Q: What surface of the target does this antibody Fv cover?

A: The target is a flagellar assembly protein T C-terminal domain-containing protein, and the Fv lies across several of its strands and the adjoining loops, where hydrophobic side chains mix with charged ones. Every structure and every verdict on binding here is computed rather than measured.

Q: Here is the target sequence: MNIEKFKEQQKLYGDAYIGNVIRILSKTRLIINAGKSVVNTGDRLCVYFPEAELNDLDGTSLGIYEHIKGKITVIDATDNYAVCESSETKTKKQSPLFAISPLVNTTVEVIAPLNIDDSSIDALKIKNKAIEVGDPVKFA

And here is the starting design: VH: QVQLVQSGAEVKKPGASVKVSCKASGYTPTYIEMHWVRQAPGQGLEWMGYIVTSTGHIKYNEKFKGKATMTSDTSASTAYMELSSLRSDDTAVYYCARMDITPFFISIYWGQGTTVTVSS VL: DIVMTQSPSTLSASVGDRVTITCKASQSVSYALAWYQQKPGKAPKLLISDATNLQSGVPSRFSGSGSGTEFTLTISSLQPDDFATYFCQQFYSDDSTFGQGTKLEIK

Modelled complex:
């Protein structure tokens, strides 16, 4: 990617931008347009999307919230592109009903809820959670 | 241009091991996967897995984990697939297939196949 | 595993016929599908990559179409050299799978 096109993408996606998803090979593999001048085998990256402007209570912009669509690791980088694999793992929550034995304690980490009123929840509307061709990529 | 030449036919007894080689000629500056595919007599094609020859990254078909071991020797441009604890139902033709992947296209090149016969 | 189901399993046709072979995936594979021709005693030969991309050296009477879960290989005017078994293969999942094959018999 030439410098002018790169700077145009940085304007769209922020200063952390290093490249785009340009091909989805499988459920777990994709190609980015950053090569070995930018990334190395084993580098951990994020596919993201700038979702919404965050504003302070007085209306001042705090910047853009970036939704992380997935975490990926570089399998191999060529001169002009890299092939990446999903680096996310599934975490299973185990209920007490799946305990193997009363003598064996199964510990599963769960995030404790905040002390909030549920009616105060104002979740962002994520238009598209799926990784798509064109999505920006940054270092994790 | 890209050519894959596999090692010759093998006859083995049950319980033995076999190591099939696949030598590639023709360098390309692309991402390369060496796939292994088997075909039992009168049967269809069965994908066994691949190795990324430049880095040694491997993906096995779950069915063949523990049965097959894939390796590569980049200095010799050769990929290997070893089958352990052979049984009569491992009798098949074993193919290497090289997949060269770019952002724009995929190219696939097949070796000639290696017949492995497992008989008492 | 993504199951690839070909139809028909066997097809008899005459020279000059238009022939259609279908491949159905149990879930979407996008465009990540290849078509192969295999003659007895030979390695498979790649005809079509990425569902529609005709490979170099493959006659223009071969074409591929479809995306997602349904794919079609078409031979517009069957030639005697086209007697073979045809396979589809999906590359979408990490565990790649082949269709069971379609044997094309020329009358």
């Amino acid at each position: 990617m030439n410098i002018e096109k790169f700077k145009e993408q940085q304007k769209l996606y922020g200063d952390a931008y290093i490249g785009n998803v340009i091909r989805i090979l499988s459920k777990t593999r994709l190609i980015i347009n950053a090569g070995k001048s930018v990334v190395n085998t084993g580098d951990r990256l994020c596919v993201y999307f700038p979702e919404a402007e965050l504003n302070d209570l007085d209306g001042t912009s705090l910047g853009i919230y970036e939704h992380i669509k997935g975490k990926i690791t570089v399998i191999d980088a060529t001169d002009n592109y890299a092939v990446c694999e999903s680096s996310e793992t599934k975490t299973k929550k185990q209920s007490p009903l799946f305990a193997i034995s009363p003598l064996v304690n199964t510990t599963v980490e769960v995030i404790a809820p905040l002390n909030i009123d549920d009616s105060s929840i104002d979740a962002l509307k994520i238009k598209n959670k799926a990784i798509e061709v064109g999505d920006p990529v940054k270092f994790a | 241009q890209v050519q894959l030449v596999q090692s010759g036919a093998e006859v083995k007894k049950p319980g033995a091991s076999v190591k099939v080689s696949c030598k590639a000629s023709g360098y390309t500056p692309t991402y390369i996967e060496m796939h292994w595919v088997r075909q039992a007599p009168g049967q269809g094609l069965e994908w066994m897995g691949y190795i990324v020859t430049s880095t040694g990254h491997i993906k096995y078909n779950e069915k063949f984990k523990g049965k097959a071991t894939m390796t590569s020797d980049t200095s010799a441009s050769t990929a290997y697939m070893e089958l352990s604890s052979l049984r009569s139902d491992d009798t098949a033709v074993y193919y290497c297939a090289r997949m060269d992947i770019t952002p724009f296209f995929i190219s696939i090149y097949w070796g000639q196949g290696t017949t492995v016969t497992v008989s008492s | 595993d993504i199951v690839m189901t070909q139809s028909p399993s066997t097809l008899s046709a005459s020279v000059g016929d238009r022939v259609t072979i279908t491949c159905k995936a149990s879930q979407s594979v996008s465009y990540a599908l290849a078509w192969y021709q295999q003659k007895p005693g030979k390695a498979p030969k790649l005809l079509i990559s990425d569902a529609t991309n005709l490979q170099s050296g493959v006659p223009s009477r071969f074409s591929g179409s479809g995306s997602g879960t349904e794919f079609t290989l078409t031979i517009s005017s069957l030639q005697p050299d086209d007697f073979a078994t045809y396979f589809c293969q999906q590359f979408y999942s990490d565990d790649s799978t082949f269709g069971q094959g379609t044997k094309l018999e020329i009358k």

How do we refer to their residues?

A: Binder residues carry HC for the heavy chain or LC for the light chain, and numbering runs sequentially along each chain, not by an antibody scheme. Each trial edits the reference, the best design so far, which at first is the starting design.

Q: Where does the HC Y50Q variant, edited in CDR-H2, land relative to the reference?

A: Far below it, by prediction. The ring of HC Y50 rests against target R29, whereas with glutamine the binder cannot be placed reliably. An aromatic face suits arginine, so losing it may be the cause.

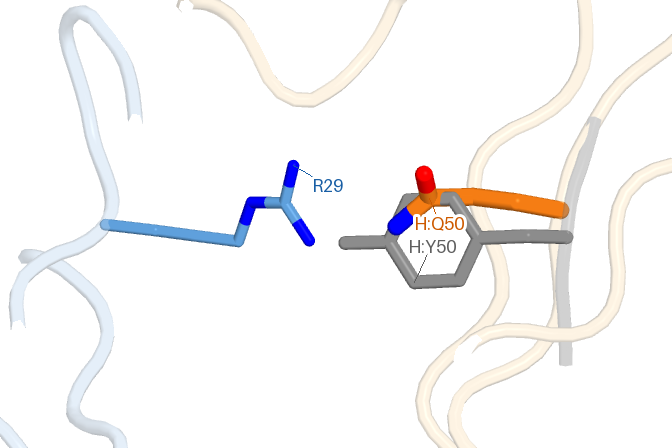
HC Y50Q is overlaid on the reference pose near target R29, with the old side chain gray, the new one orange and the target blue. In every panel, a dashed line is a polar contact in that particular model; some don't hold up in repeat predictions, and the text doesn't count them.

Q: Would you expect HC S54D, in the same loop, to help the binder engage?

A: No, it is predicted to hinder engagement severely. HC S54 hydrogen bonds to target D76, and the variant has no dependable modelled arrangement. Aspartate probably replaces a hydrogen bond donor with a charge that repels that acid.

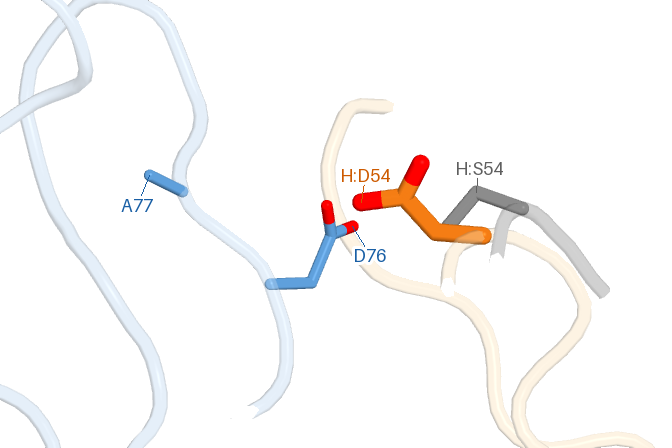
HC S54D is superimposed on the reference pose beside target D76 and A77.

Q: If we swap in HC I106L, in CDR-H3, does the binder hold on any differently?

A: Yes, it loses much of its predicted hold. HC I106 only grazes target R23, yet with leucine the binder's position becomes uncertain. So faint a contact does not explain so large a drop.

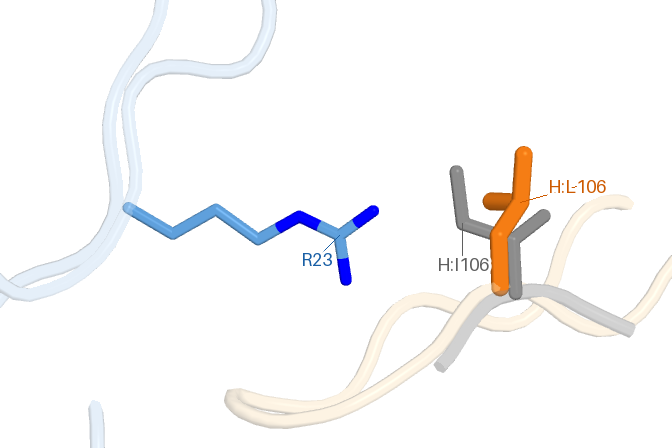
HC I106L is laid over the reference pose next to target R23.

Q: Could HC I106W give a tighter hold?

A: No, the computed hold is far looser. Tryptophan offers target R23 more surface than isoleucine does, but no convincing complex emerges. Perhaps the loop depends on the particular shape of isoleucine.

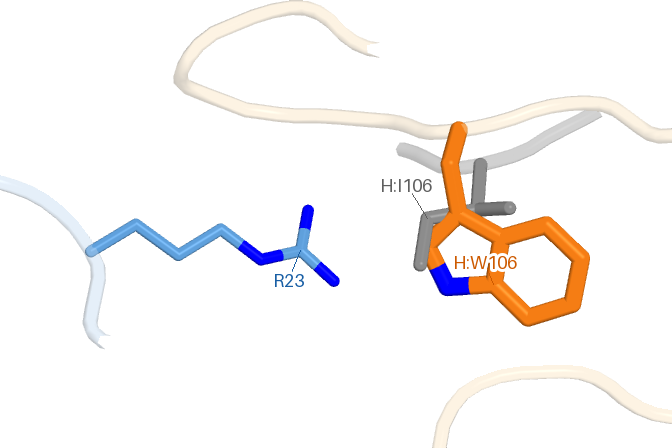
HC I106W appears with target R23, overlaid on the reference pose.

Q: Where does HC I106S land?

A: Far below the reference in the predictions. Serine gives up the hydrocarbon that brushes target R23, and its own contacts cannot be trusted. With similar, larger and smaller replacements all suffering, size alone seems not to be the issue.

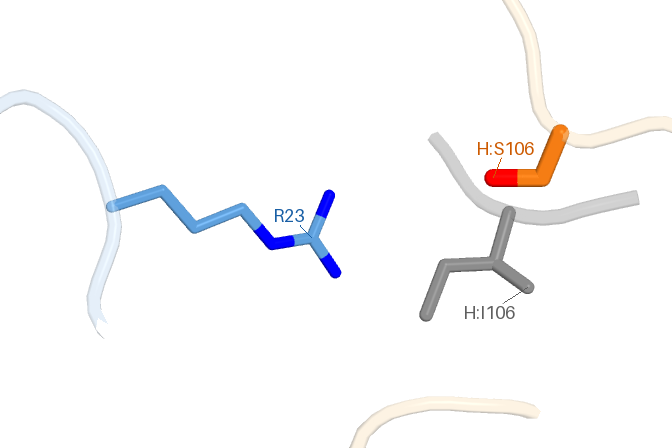
HC I106S is set onto the reference pose alongside target R23.

Q: Would you expect HC T30F, in CDR-H1, to help?

A: No, it is expected to hinder engagement greatly. HC T30 skims target T78 and Y81, while the variant finds no clear placement. A phenyl ring may be too bulky there, though that is only an inference.

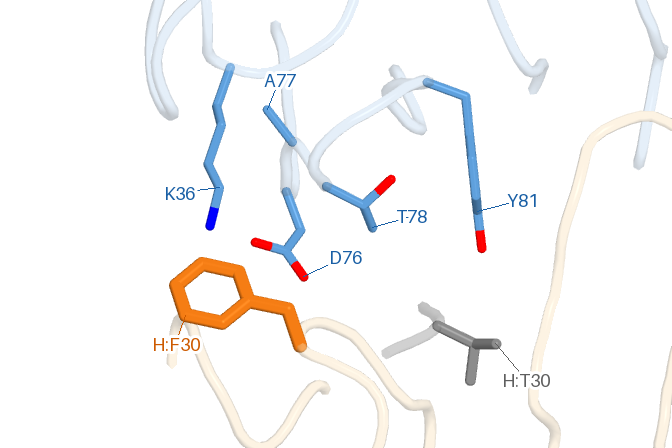
HC T30F is superimposed on the reference pose among target K36, D76, A77, T78 and Y81.

Q: If we swap in HC T55S, in CDR-H2, does the hold change?

A: Yes, the binder is predicted to hold on better, and this variant becomes the reference. HC T55 leans against target T41 and D76, whereas serine hydrogen bonds to the backbone of target I75. Nearby, HC V52 shifts its contact from target I75 to D76. Dropping the methyl group plausibly lets the hydroxyl reach the strand's backbone.

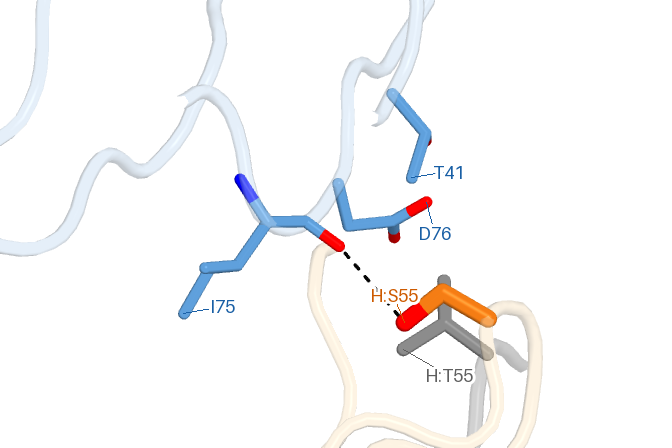
HC T55S is shown with target T41, I75 and D76.

Q: Could HC H57F, also in CDR-H2, tighten the hold?

A: No, the modelled hold stays similar, so the reference keeps histidine. HC H57 lies against target I75 and hydrogen bonds to target E85; phenylalanine touches both without that bond. HC V52 also regains target I75, and HC S55 meets target D76. The added packing may offset the lost hydrogen bond.

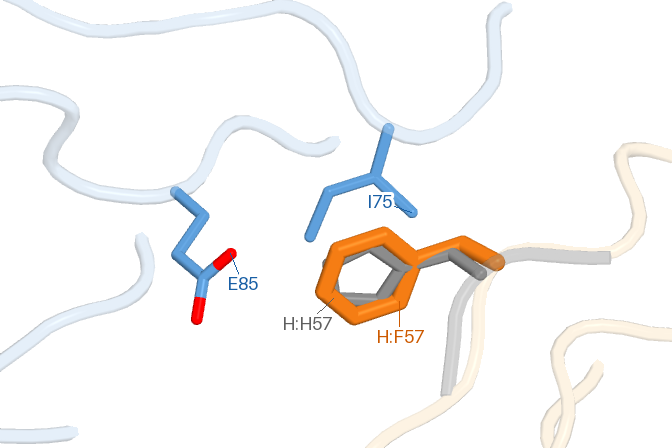
HC H57F is shown beside target I75 and E85.

Q: Where does HC I106D land relative to the reference?

A: Its predicted place is far below. An acid might seem a good partner for target R23, which isoleucine lightly brushes, but no trustworthy structure supports such a pairing. Again, isoleucine's branched, hydrophobic shape seems to matter.

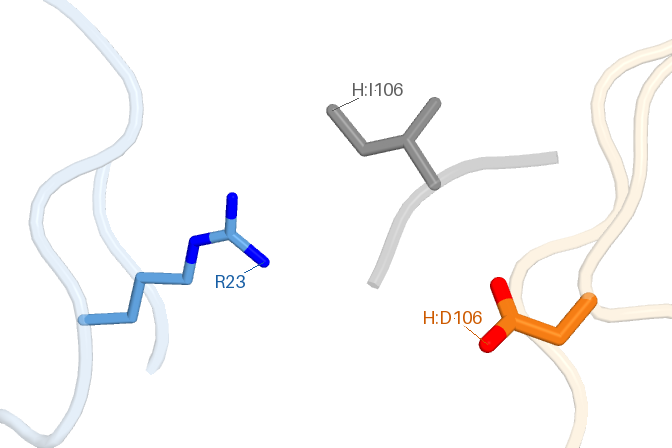
HC I106D is overlaid on the reference pose near target R23.

Q: Would you expect HC T102D, elsewhere in CDR-H3, to help?

A: No, predicted engagement suffers badly. HC T102 makes a hydrogen bond through its backbone to target R23, and the variant's contacts are too uncertain to describe. Aspartate has the same backbone, so that bond leaves the result unexplained.

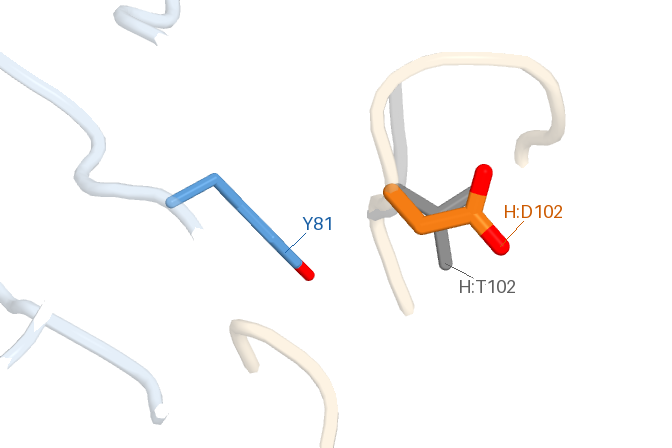
HC T102D is shown with target Y81.

Q: If we swap in LC S93W, in CDR-L3, does the binder hold on differently?

A: Yes, it holds on better in the model, and the edit joins HC T55S in the reference. LC S93 has no consistent contact with the target, while tryptophan settles against target K27. A broad indole ring suits lysine's long, positively tipped side chain, which probably accounts for the gain.

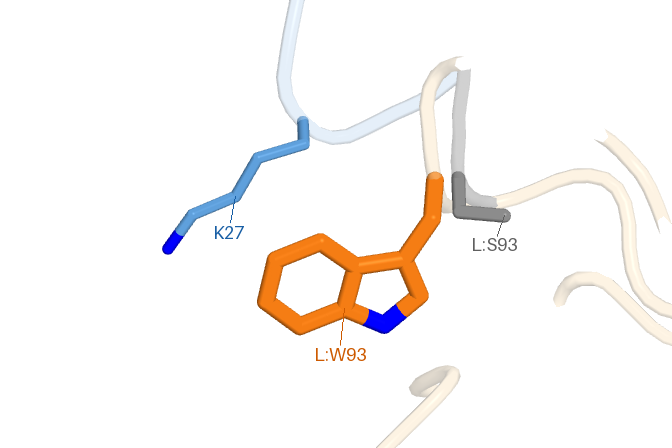
LC S93W is shown next to target K27.

Q: Could the neighbouring edit LC Y92N give a tighter hold?

A: No, the predicted hold is looser, and the reference stands. LC Y92 presses against target S26 and K27, with a hydrogen bond between its backbone and that of target K27. Asparagine keeps only the bond, which suggests the ring's packing matters. LC D94 also comes close to target E85, a possibly unfavorable meeting of negative charges.

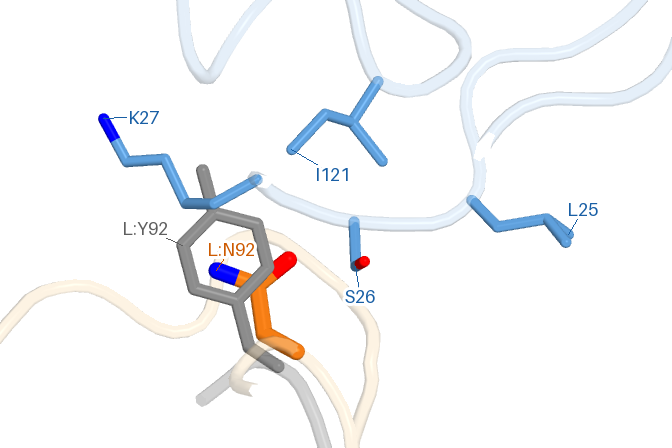
LC Y92N appears with target L25, S26, K27 and I121, the reference binder overlaid on the variant's pose.

Q: Where does the HC H57S variant land?

A: Far below the reference, as computed. Serine loses histidine's hydrogen bond to target E85 and hardly reaches target I75, while HC V52 loses contact with target D76. Since phenylalanine also lacks that bond and fares as well as histidine, the missing ring is the likelier cause.

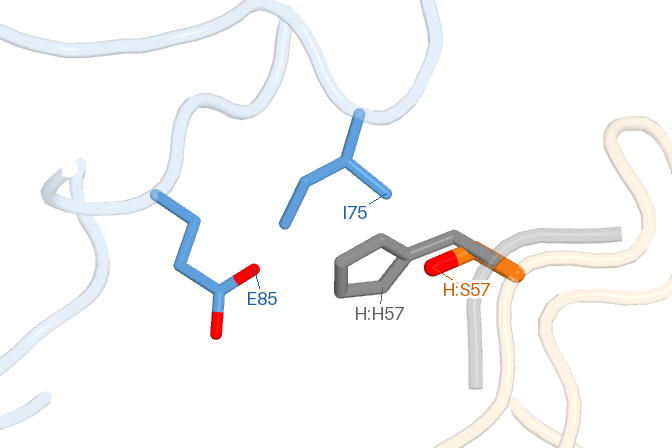
HC H57S is shown with target I75 and E85.

Q: Would you expect LC Y92W to help the binder engage?

A: Yes, it is predicted to help, and it is carried into the reference. Tryptophan retains tyrosine's contacts with target S26 and K27, including the backbone hydrogen bond, and extends to target I24 and L25. The larger ring appears to make use of this hydrophobic stretch of strand.

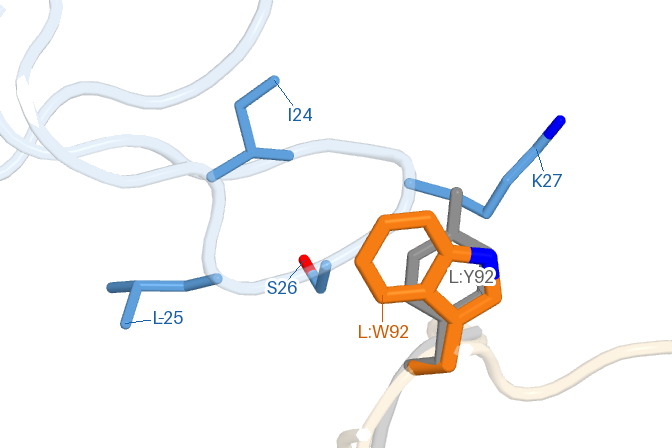
LC Y92W is shown alongside target I24, L25, S26 and K27.

Q: If we swap in HC S54T, is the hold any different?

A: Not really; the predicted hold is much as before, so serine stays. Both side chains hydrogen bond to target D76, and in the variant HC V52 picks up contact with target I75. Set against aspartate, this suggests that the hydroxyl is what counts and an extra methyl is tolerated.

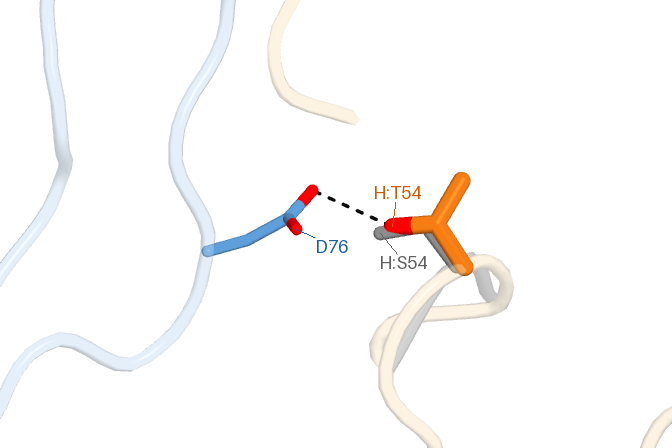
HC S54T is shown beside target D76.

Q: Which design comes out best overall?

A: The one carrying HC T55S, LC S93W and LC Y92W. It is predicted to bind far better than the start, and its interface is modelled with confidence. Its sequence is: VH: QVQLVQSGAEVKKPGASVKVSCKASGYTPTYIEMHWVRQAPGQGLEWMGYIVTSSGHIKYNEKFKGKATMTSDTSASTAYMELSSLRSDDTAVYYCARMDITPFFISIYWGQGTTVTVSS VL: DIVMTQSPSTLSASVGDRVTITCKASQSVSYALAWYQQKPGKAPKLLISDATNLQSGVPSRFSGSGSGTEFTLTISSLQPDDFATYFCQQFWWDDSTFGQGTKLEIK

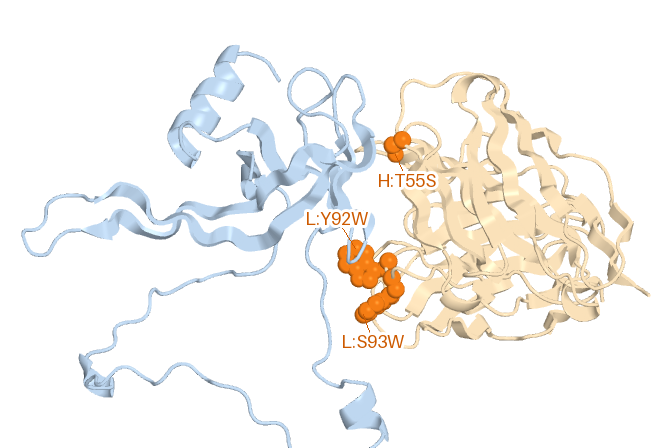
The whole final complex shows the target in pale blue and the binder in pale orange, with HC T55S, LC Y92W and LC S93W as orange spheres.

Q: What does this target want from a binder?

A: The predictions favor large aromatic side chains at LC 92 and 93, covering target I24 through K27. Around target I75 and D76, they favor small hydroxyl residues, serine at HC 55 and serine or threonine at HC 54, together with a ring, histidine or phenylalanine, at HC 57.

The final model also sets HC Y31 against target I75, D76, Y81 and V83, and HC I101 and HC P103 against target I22, L25 and Y81. Salt bridges join HC E33 to target R29, HC K59 to target E85 and LC D50 to target R23. No trial tests these binder positions, so their individual worth is unknown.

The predictions favor keeping HC I106, which rests against target R23 in the final model, as well as HC T30, HC Y50 and HC T102, though those three each face only one alternative. They disfavor an acid facing target D76, a bulky ring at HC 30, and small polar replacements for the rings at HC 57 and LC 92. They also caution against treating a residue as free to change just because it hardly meets the target.